# Mutating a minibinder against a Pseudomonadales phosphohydrolase

The target is a phosphohydrolase from Pseudomonadales: MSWILTRSGRKFDLANPTADMVDPTDIAHSLSMQCRFNGHTRHYYSVAQHCYLVSDLVPTEYRLEALLHDATEAYVGDLVRPLKEGMRDFANSHSDECLYDLTERRVWIAICQRFDLEPVLPDCVRHADLVALATEKRDLMPEHPEPWPCLEGVEPNAVPIDPWQPSQAAIHYHGRLLELLATTHRRRSA

The starting design is a helical minibinder of 63 residues: MSFLERLYASPQGKKKKRLMEKYKEIMSSYSDEETNELLDELKEELDEVLAENVDIILEEKSK

Predicted structure:
């Protein structure tokens, strides 16, 4: 069985995802129900709220890409980096591509087709993602003396994070998605 | 009048606006267990309205 049943009642085929299988409500709901950091934050903190924060940290013209940059996780889940790296190492040792990465890339292409996005994310979105990570580490994670190398030189956002409950996160995410879809001009206009 | 102005003035856009105003009221007027229960109920209603508005926008953009 290669498909999952989504919140809206859709059949989403992980082996062969297509744009017509992508539902904005499924994304907003699923991301709001998933914890960042595998649930090790001091309080519940969702992938949806993370994406919302990243969308606040980029120029207006890139906010849609920022909001959707982790939308694949609505279908493949939010795996911690050490697990993903271990899966990659194992696949590479067998001269294969990691199945998780391949699946995520296929899902991303379907999402981009649904929302008329370029698959390559702008550099400002990648930077905003690091700023959000630094902010989340400061506000939500336990202290630990070992620094995270990817955050070297990265300044966290000045505003502290106020973690949302799942329904609050879903309402904010879905509402911003609507706003951005309504106001963002796509590649032929840009 | 632009497409977005027409959408916001439509029944679908007015319903979205009313529900988002209700969201703001809940967040400013309640603080505890009542807020969580009210937000759960509002989310169910908002999901349908937001999805409908998104569908209209995506359909317009495909023209």
């Amino acid at each position: 069985m290669s498909w999952i049943l989504t919140r809206s009642g859709r059949k989403f085929d992980l082996a062969n995802p297509t744009a017509d299988m992508v539902d904005p409500t499924d994304i907003a709901h699923s991301l709001s129900m998933q914890c960042r950091f595998n649930g090790h934050t001091r309080h519940y903190y969702s992938v949806a709220q993370h994406c919302y924060l990243v969308s606040d940290l980029v120029p207006t013209e890139y906010r849609l890409e920022a909001l959707l940059h982790d939308a694949t996780e609505a279908y493949v889940g939010d795996l911690v980096r050490p697990l993903k790296e271990g899966m990659r190492d194992f696949a590479n040792s067998h001269s294969d591509e990691c199945l998780y990465d391949l699946t995520e890339r296929r899902v991303w292409i379907a999402i981009c087709q649904r929302f008329d996005l370029e698959p390559v994310l702008p550099d400002c979105v990648r930077h905003a993602d690091l700023v959000a990570l630094a902010t989340e580490k400061r506000d939500l994670m336990p202290e630990h003396p070992e620094p995270w190398p990817c955050l070297e030189g990265v300044e966290p956002n000045a505003v502290p994070i106020d973690p949302w409950q799942p329904s609050q996160a879903a309402i904010h995410y879905h509402g911003r998605l609507l706003e951005l879809l309504a106001t963002t001009h796509r590649r032929r206009s840009a | 009048m632009s497409f977005l102005e027409r959408l916001y003035a439509s029944p679908q856009g007015k319903k979205k606006k009313r529900l988002m105003e209700k969201y703001k009221e809940i967040m400013s007027s309640y603080s505890d267990e009542e807020t969580n229960e009210l937000l759960d109920e509002l989310k169910e209603e908002l999901d349908e309205v937001l999805a409908e508005n998104v569908d209209i926008i995506l359909e317009e953009k495909s023209k």

The site centres on a target helix running through S167, I171, H174, G175, L178 and A182, with target residues R7, P24, T25, H29 and R114 alongside. The binder lays its third helix along this surface, and its first two helices add further contacts.

All structures and binding effects described here are computed predictions, not laboratory measurements. Each design makes one mutation in the parent, meaning the best design so far.

## Design 1: K43Q

K43, in the binder's third helix, hydrogen-bonds to target H29 and rests against S167, A170 and I171. What happens with glutamine, which is polar but shorter and uncharged?

Result: The design ranks worse, and K43 stays. The prediction cannot place this variant reliably on the target, so any role for lysine's reach or charge is a guess.

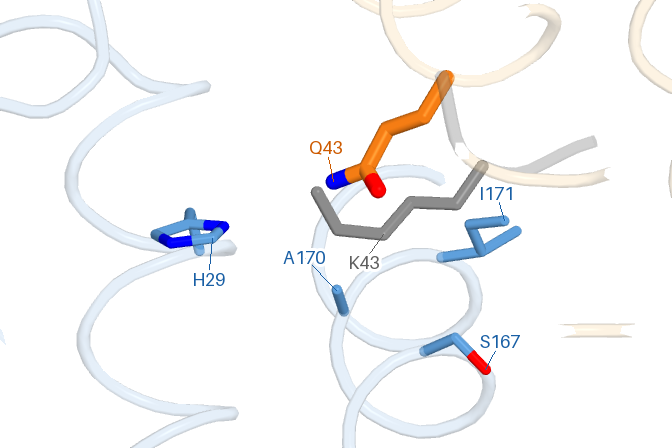
K43Q with target H29, S167, A170 and I171, showing the old side chain in gray, the new one in orange and target residues in blue. These views use one predicted model apiece and draw its polar contacts as dashes; the description keeps to bonds found in a majority of the models.

## Design 2: L50F

Binder L50 lies midway along the third helix, against target H174, G175 and L178. How does a larger, aromatic phenylalanine fare here?

Result: Computed binding goes up, and L50F joins the parent. F50 touches the same target residues. Glycine has no side chain, so the ring probably fills the space over G175 more fully. Elsewhere, binder D55 loses its salt bridge to target R114, and binder L58 eases away from target L181.

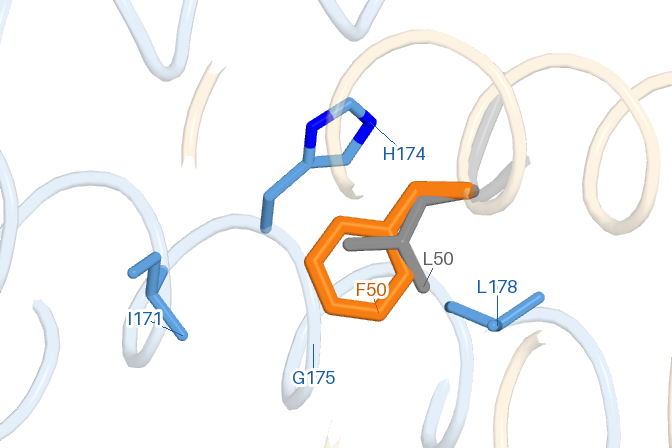
L50F with target I171, H174, G175 and L178.

## Design 3: D40L

Early in the third helix, binder D40 forms a hydrogen bond with target S167. What does swapping it for nonpolar leucine do?

Result: This is a far poorer predicted binder, and the parent keeps D40. No dependable bound structure emerges. Leucine's side chain cannot accept a hydrogen bond, so losing the link to S167 is a plausible cause.

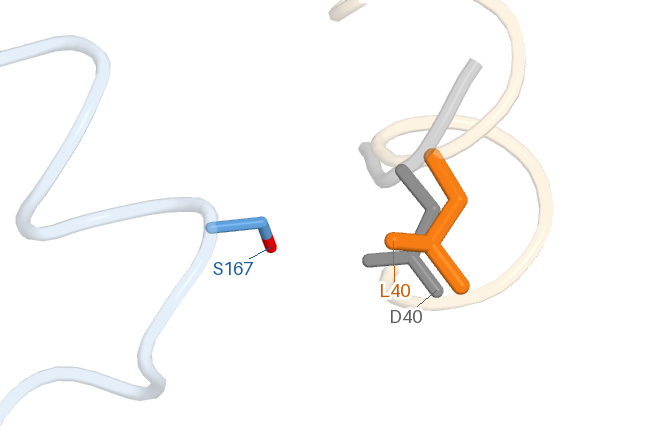
D40L beside target S167.

## Design 4: L58D

Binder L58, toward the end of the third helix, only grazes target R114. How does a negatively charged aspartate do in its place?

Result: It ranks far worse, and the mutation is set aside. The modelled complex is too uncertain for its contacts to explain the drop.

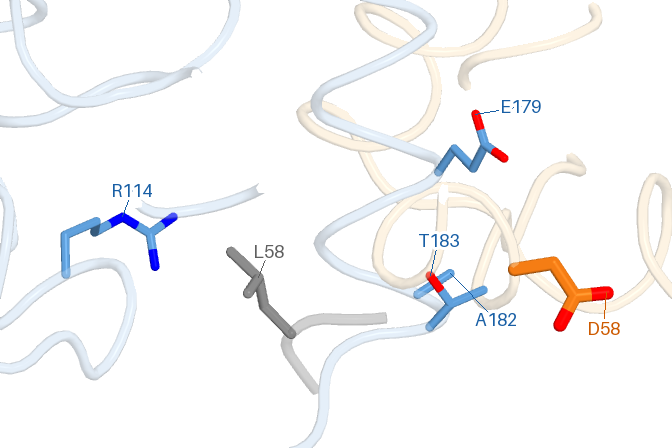
L58D overlaid on the parent's pose, with target R114, E179, A182 and T183.

## Design 5: N53F

Binder N53 is a small polar residue resting on the nonpolar target L178. What if it becomes phenylalanine?

Result: Computed binding goes down, so the parent is unchanged. F53 still touches L178, while binder K43 settles against target H29 and away from R7. These contacts offer no clear cause, though a rigid ring may fit awkwardly here.

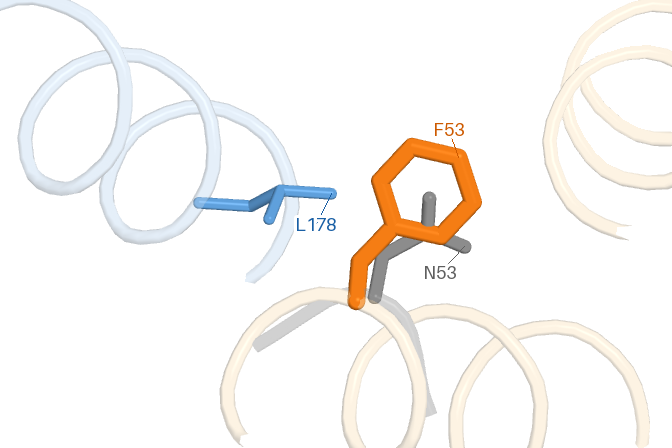
N53F beside target L178.

## Design 6: N53M

The same binder asparagine, next to target L178, now becomes methionine. How does a flexible, unbranched side chain compare?

Result: N53M is predicted to improve binding and is carried forward. M53 lies against L178, and binder D47 gains a hydrogen bond to target H174. Since phenylalanine is also nonpolar, methionine's advantage probably comes from its ability to bend around the leucine.

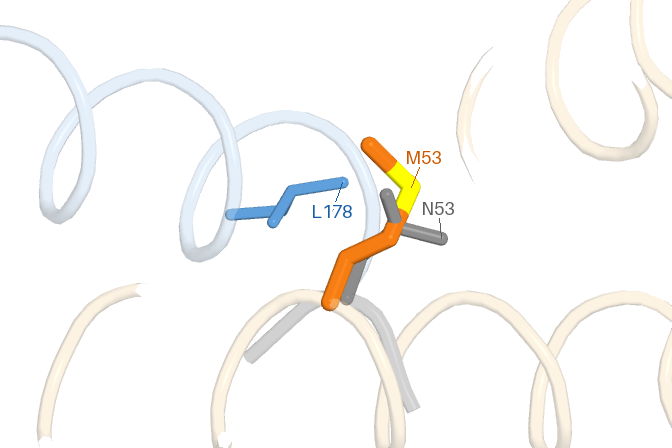
N53M beside target L178.

## Design 7: K61N

Near the binder's C-terminus, K61 hydrogen-bonds to the backbone of target L181 and T184. What follows when the shorter asparagine replaces it?

Result: The design ranks about the same, and the parent keeps K61. N61 touches target H185 instead, and binder F3 meets target R186. Either the backbone bonds contribute little or the new contacts offset their loss.

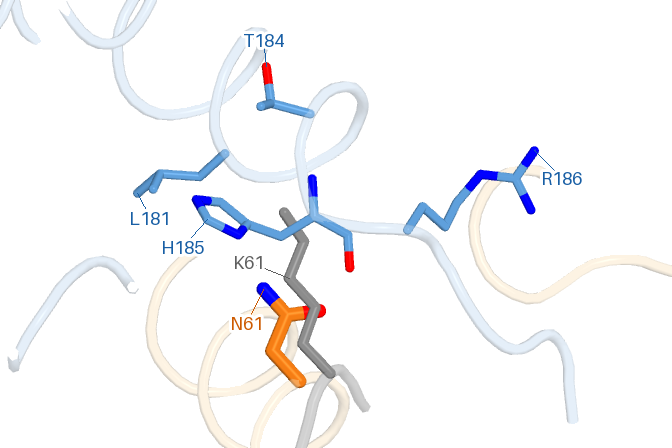
K61N with target L181, T184, H185 and R186.

## Design 8: K43E

Binder K43 bonds to target H29 and lies across S167, A170 and I171. What is the effect of reversing its charge with glutamate?

Result: Computed binding falls sharply, and lysine stays. E43 retains those contacts and adds a hydrogen bond to S167. Binder D55 regains its salt bridge with target R114, but binder E44 loses its own with target R7. A hydrogen bond to H29 is apparently not enough, and another acid among binder D40, E44 and D47 may be unfavorable.

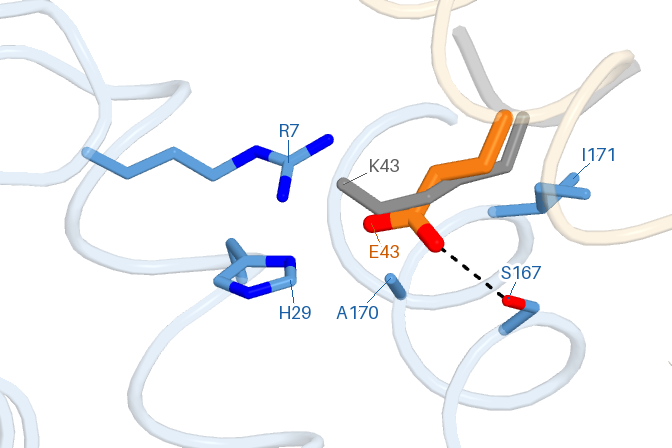
K43E with target R7, H29, S167, A170 and I171.

## Design 9: D40P

Binder D40, the hydrogen-bond partner of target S167, becomes proline. How does the design respond to a side chain that loops back onto the backbone?

Result: It ranks far worse and is dropped, with no trustworthy placement on the target. Like leucine, proline cannot supply the side-chain bond to S167, which may explain both outcomes. It could also distort the helix.

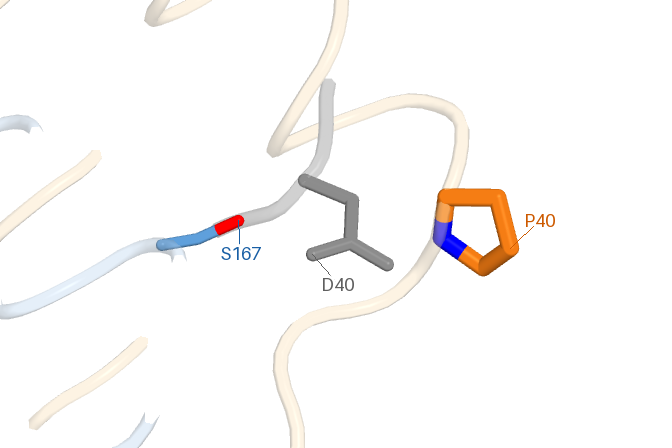
D40P overlaid on the parent's pose, with target S167.

## Design 10: K43I

Binder K43 offers a polar tip to target H29 and a carbon stem to the surface around A170 and I171. What about isoleucine, which is branched and entirely nonpolar?

Result: K43I is predicted to impair binding severely and is not kept. I43 touches S167 and I171 but loses H29 and A170. The binder also loses polar links from Y23 to target Q168, E44 to target R7 and D47 to target H174, suggesting a disturbance that spreads across the interface.

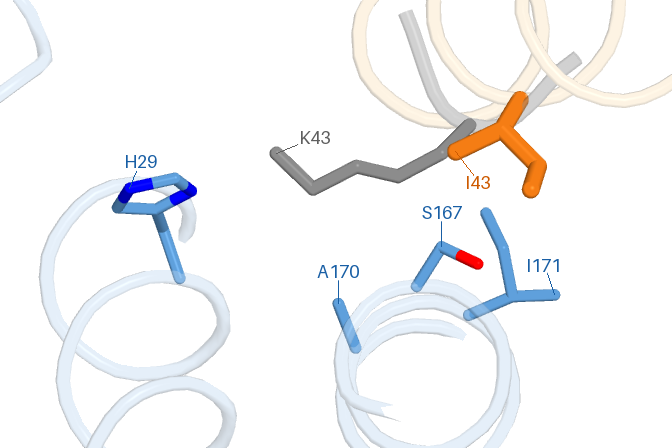
K43I with target H29, S167, A170 and I171.

## Design 11: L58D

In the current parent, which carries F50 and M53, binder L58 makes only glancing contact with target R114 and L181. What does aspartate do in this setting?

Result: This is a better predicted binder, and it becomes the parent. D58 forms a salt bridge with R114, which likely outweighs the contacts lost by binder V54 (with target L178 and L181) and binder I57 (with L178).

The same mutation ranks far worse in design 4, whose parent differs only at position 53. M53 may seat the helix so that the charges can pair, although the contacts do not establish this.

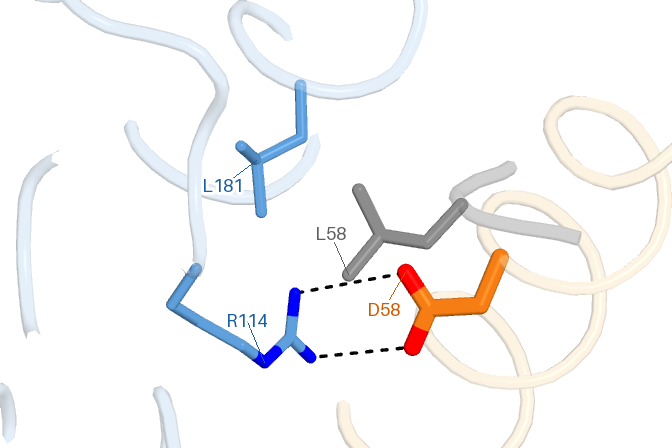
L58D with target R114 and L181.

## Design 12: E44I

Binder E44 makes a salt bridge with R7, in a target loop. What happens when isoleucine removes the charge?

Result: Computed binding is essentially unchanged, and E44 remains. I44 has no consistent target partner, and binder K43 no longer sits near the similarly charged R7. Losing an attraction and a repulsion together may roughly balance out.

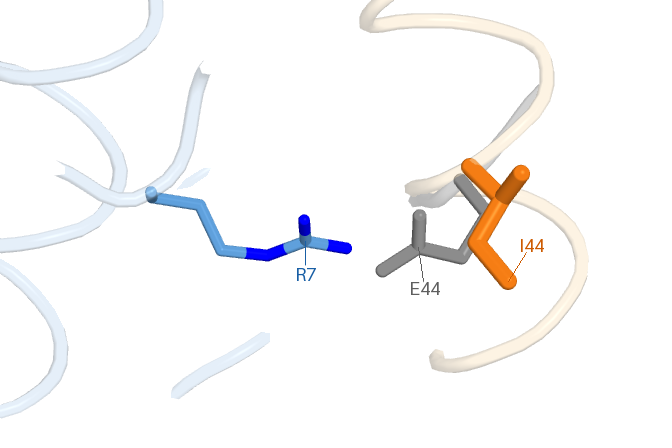
E44I beside target R7.

## Design 13: K43M

Binder K43 sits close to the positive target R7 while bonding to H29 and touching S167, A170 and I171. How does methionine, similar in shape but neutral, compare?

Result: The variant is a much poorer predicted binder, so K43 is retained. M43 covers S167, A170 and I171 and removes the repulsion, but lacks the bond to H29. Taken together, the substitutions here suggest that lysine's reach and its positive, hydrogen-donating tip matter in combination.

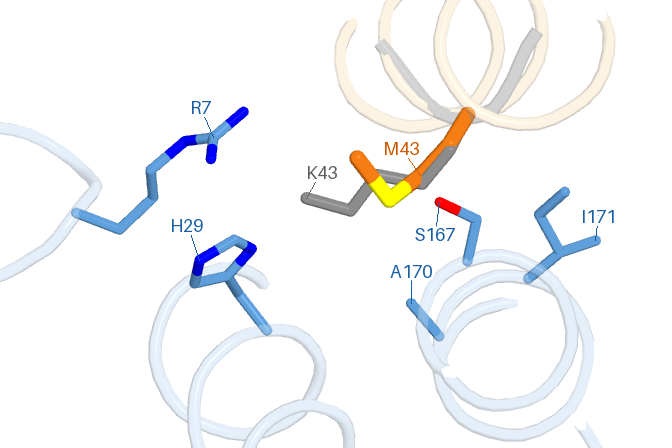
K43M with target R7, H29, S167, A170 and I171.

## Design 14: F50S

The ring of binder F50 covers target H174, G175 and L178. What does a small, polar serine do here?

Result: The design ranks worse, and F50 stays. S50 reaches only H174, although binder I57 regains contact with L178. As with the comparison to leucine, bulk over G175 appears to help.

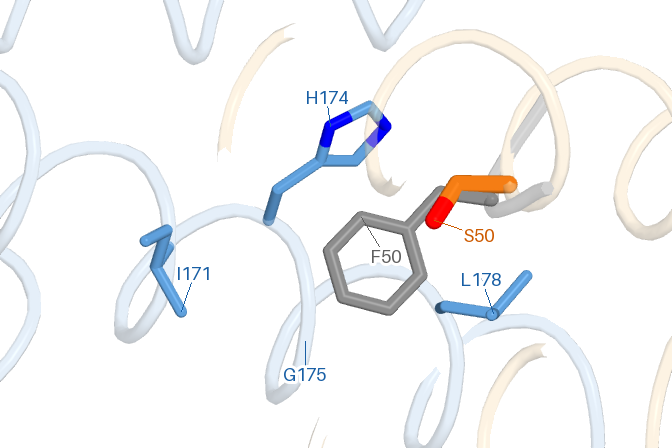
F50S with target I171, H174, G175 and L178.

## Design 15: I57L

Binder I57 nestles against target L181 and A182. Leucine has the same atoms but branches farther from the backbone, so how does it rank?

Result: I57L is predicted to impair binding, and the parent keeps isoleucine. L57 touches the same residues, while binder K61 moves near the positive target R186. That repulsion or a subtly poorer fit could be responsible.

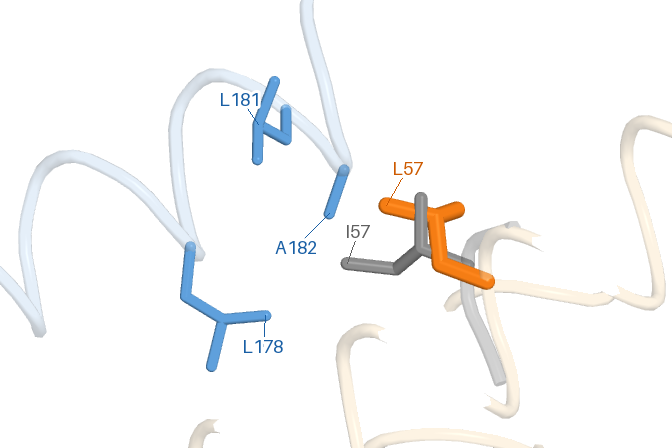
I57L with target L178, L181 and A182.

## The best design: L50F, N53M and L58D

Design 11 is the best overall and a far better predicted binder than the start, with a confidently modelled interface.

Its sequence is: MSFLERLYASPQGKKKKRLMEKYKEIMSSYSDEETNELLDELKEELDEVFAEMVDIIDEEKSK

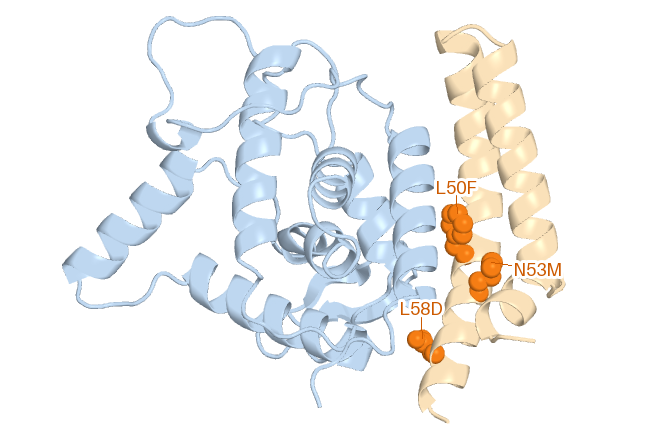
The whole final complex, with the target in pale blue, the binder in pale orange and the side chains changed by L50F, N53M and L58D as orange spheres.

## What this target wants from a binder

The predictions favor a helix with a nonpolar middle and polar anchors at either end. At one end, binder D40 and K43 hydrogen-bond to target S167 and H29. Every replacement tried lowers computed binding, even those that preserve most contacts.

In the middle, they favor a large aromatic ring at binder position 50 over target G175, a flexible methionine at 53 against target L178, and isoleucine at 57 against target L181 and A182. Serine at 50, phenylalanine at 53 and leucine at 57 all rank worse and are the choices to avoid.

At the other end, binder D58 pairs with target R114, but it is favored only with M53 in place. Binder positions 44 and 61 each tolerate the one substitution tried. Binder L4, K16, M20, Y23 and M27 also meet the target in the model, though their preferences remain untested.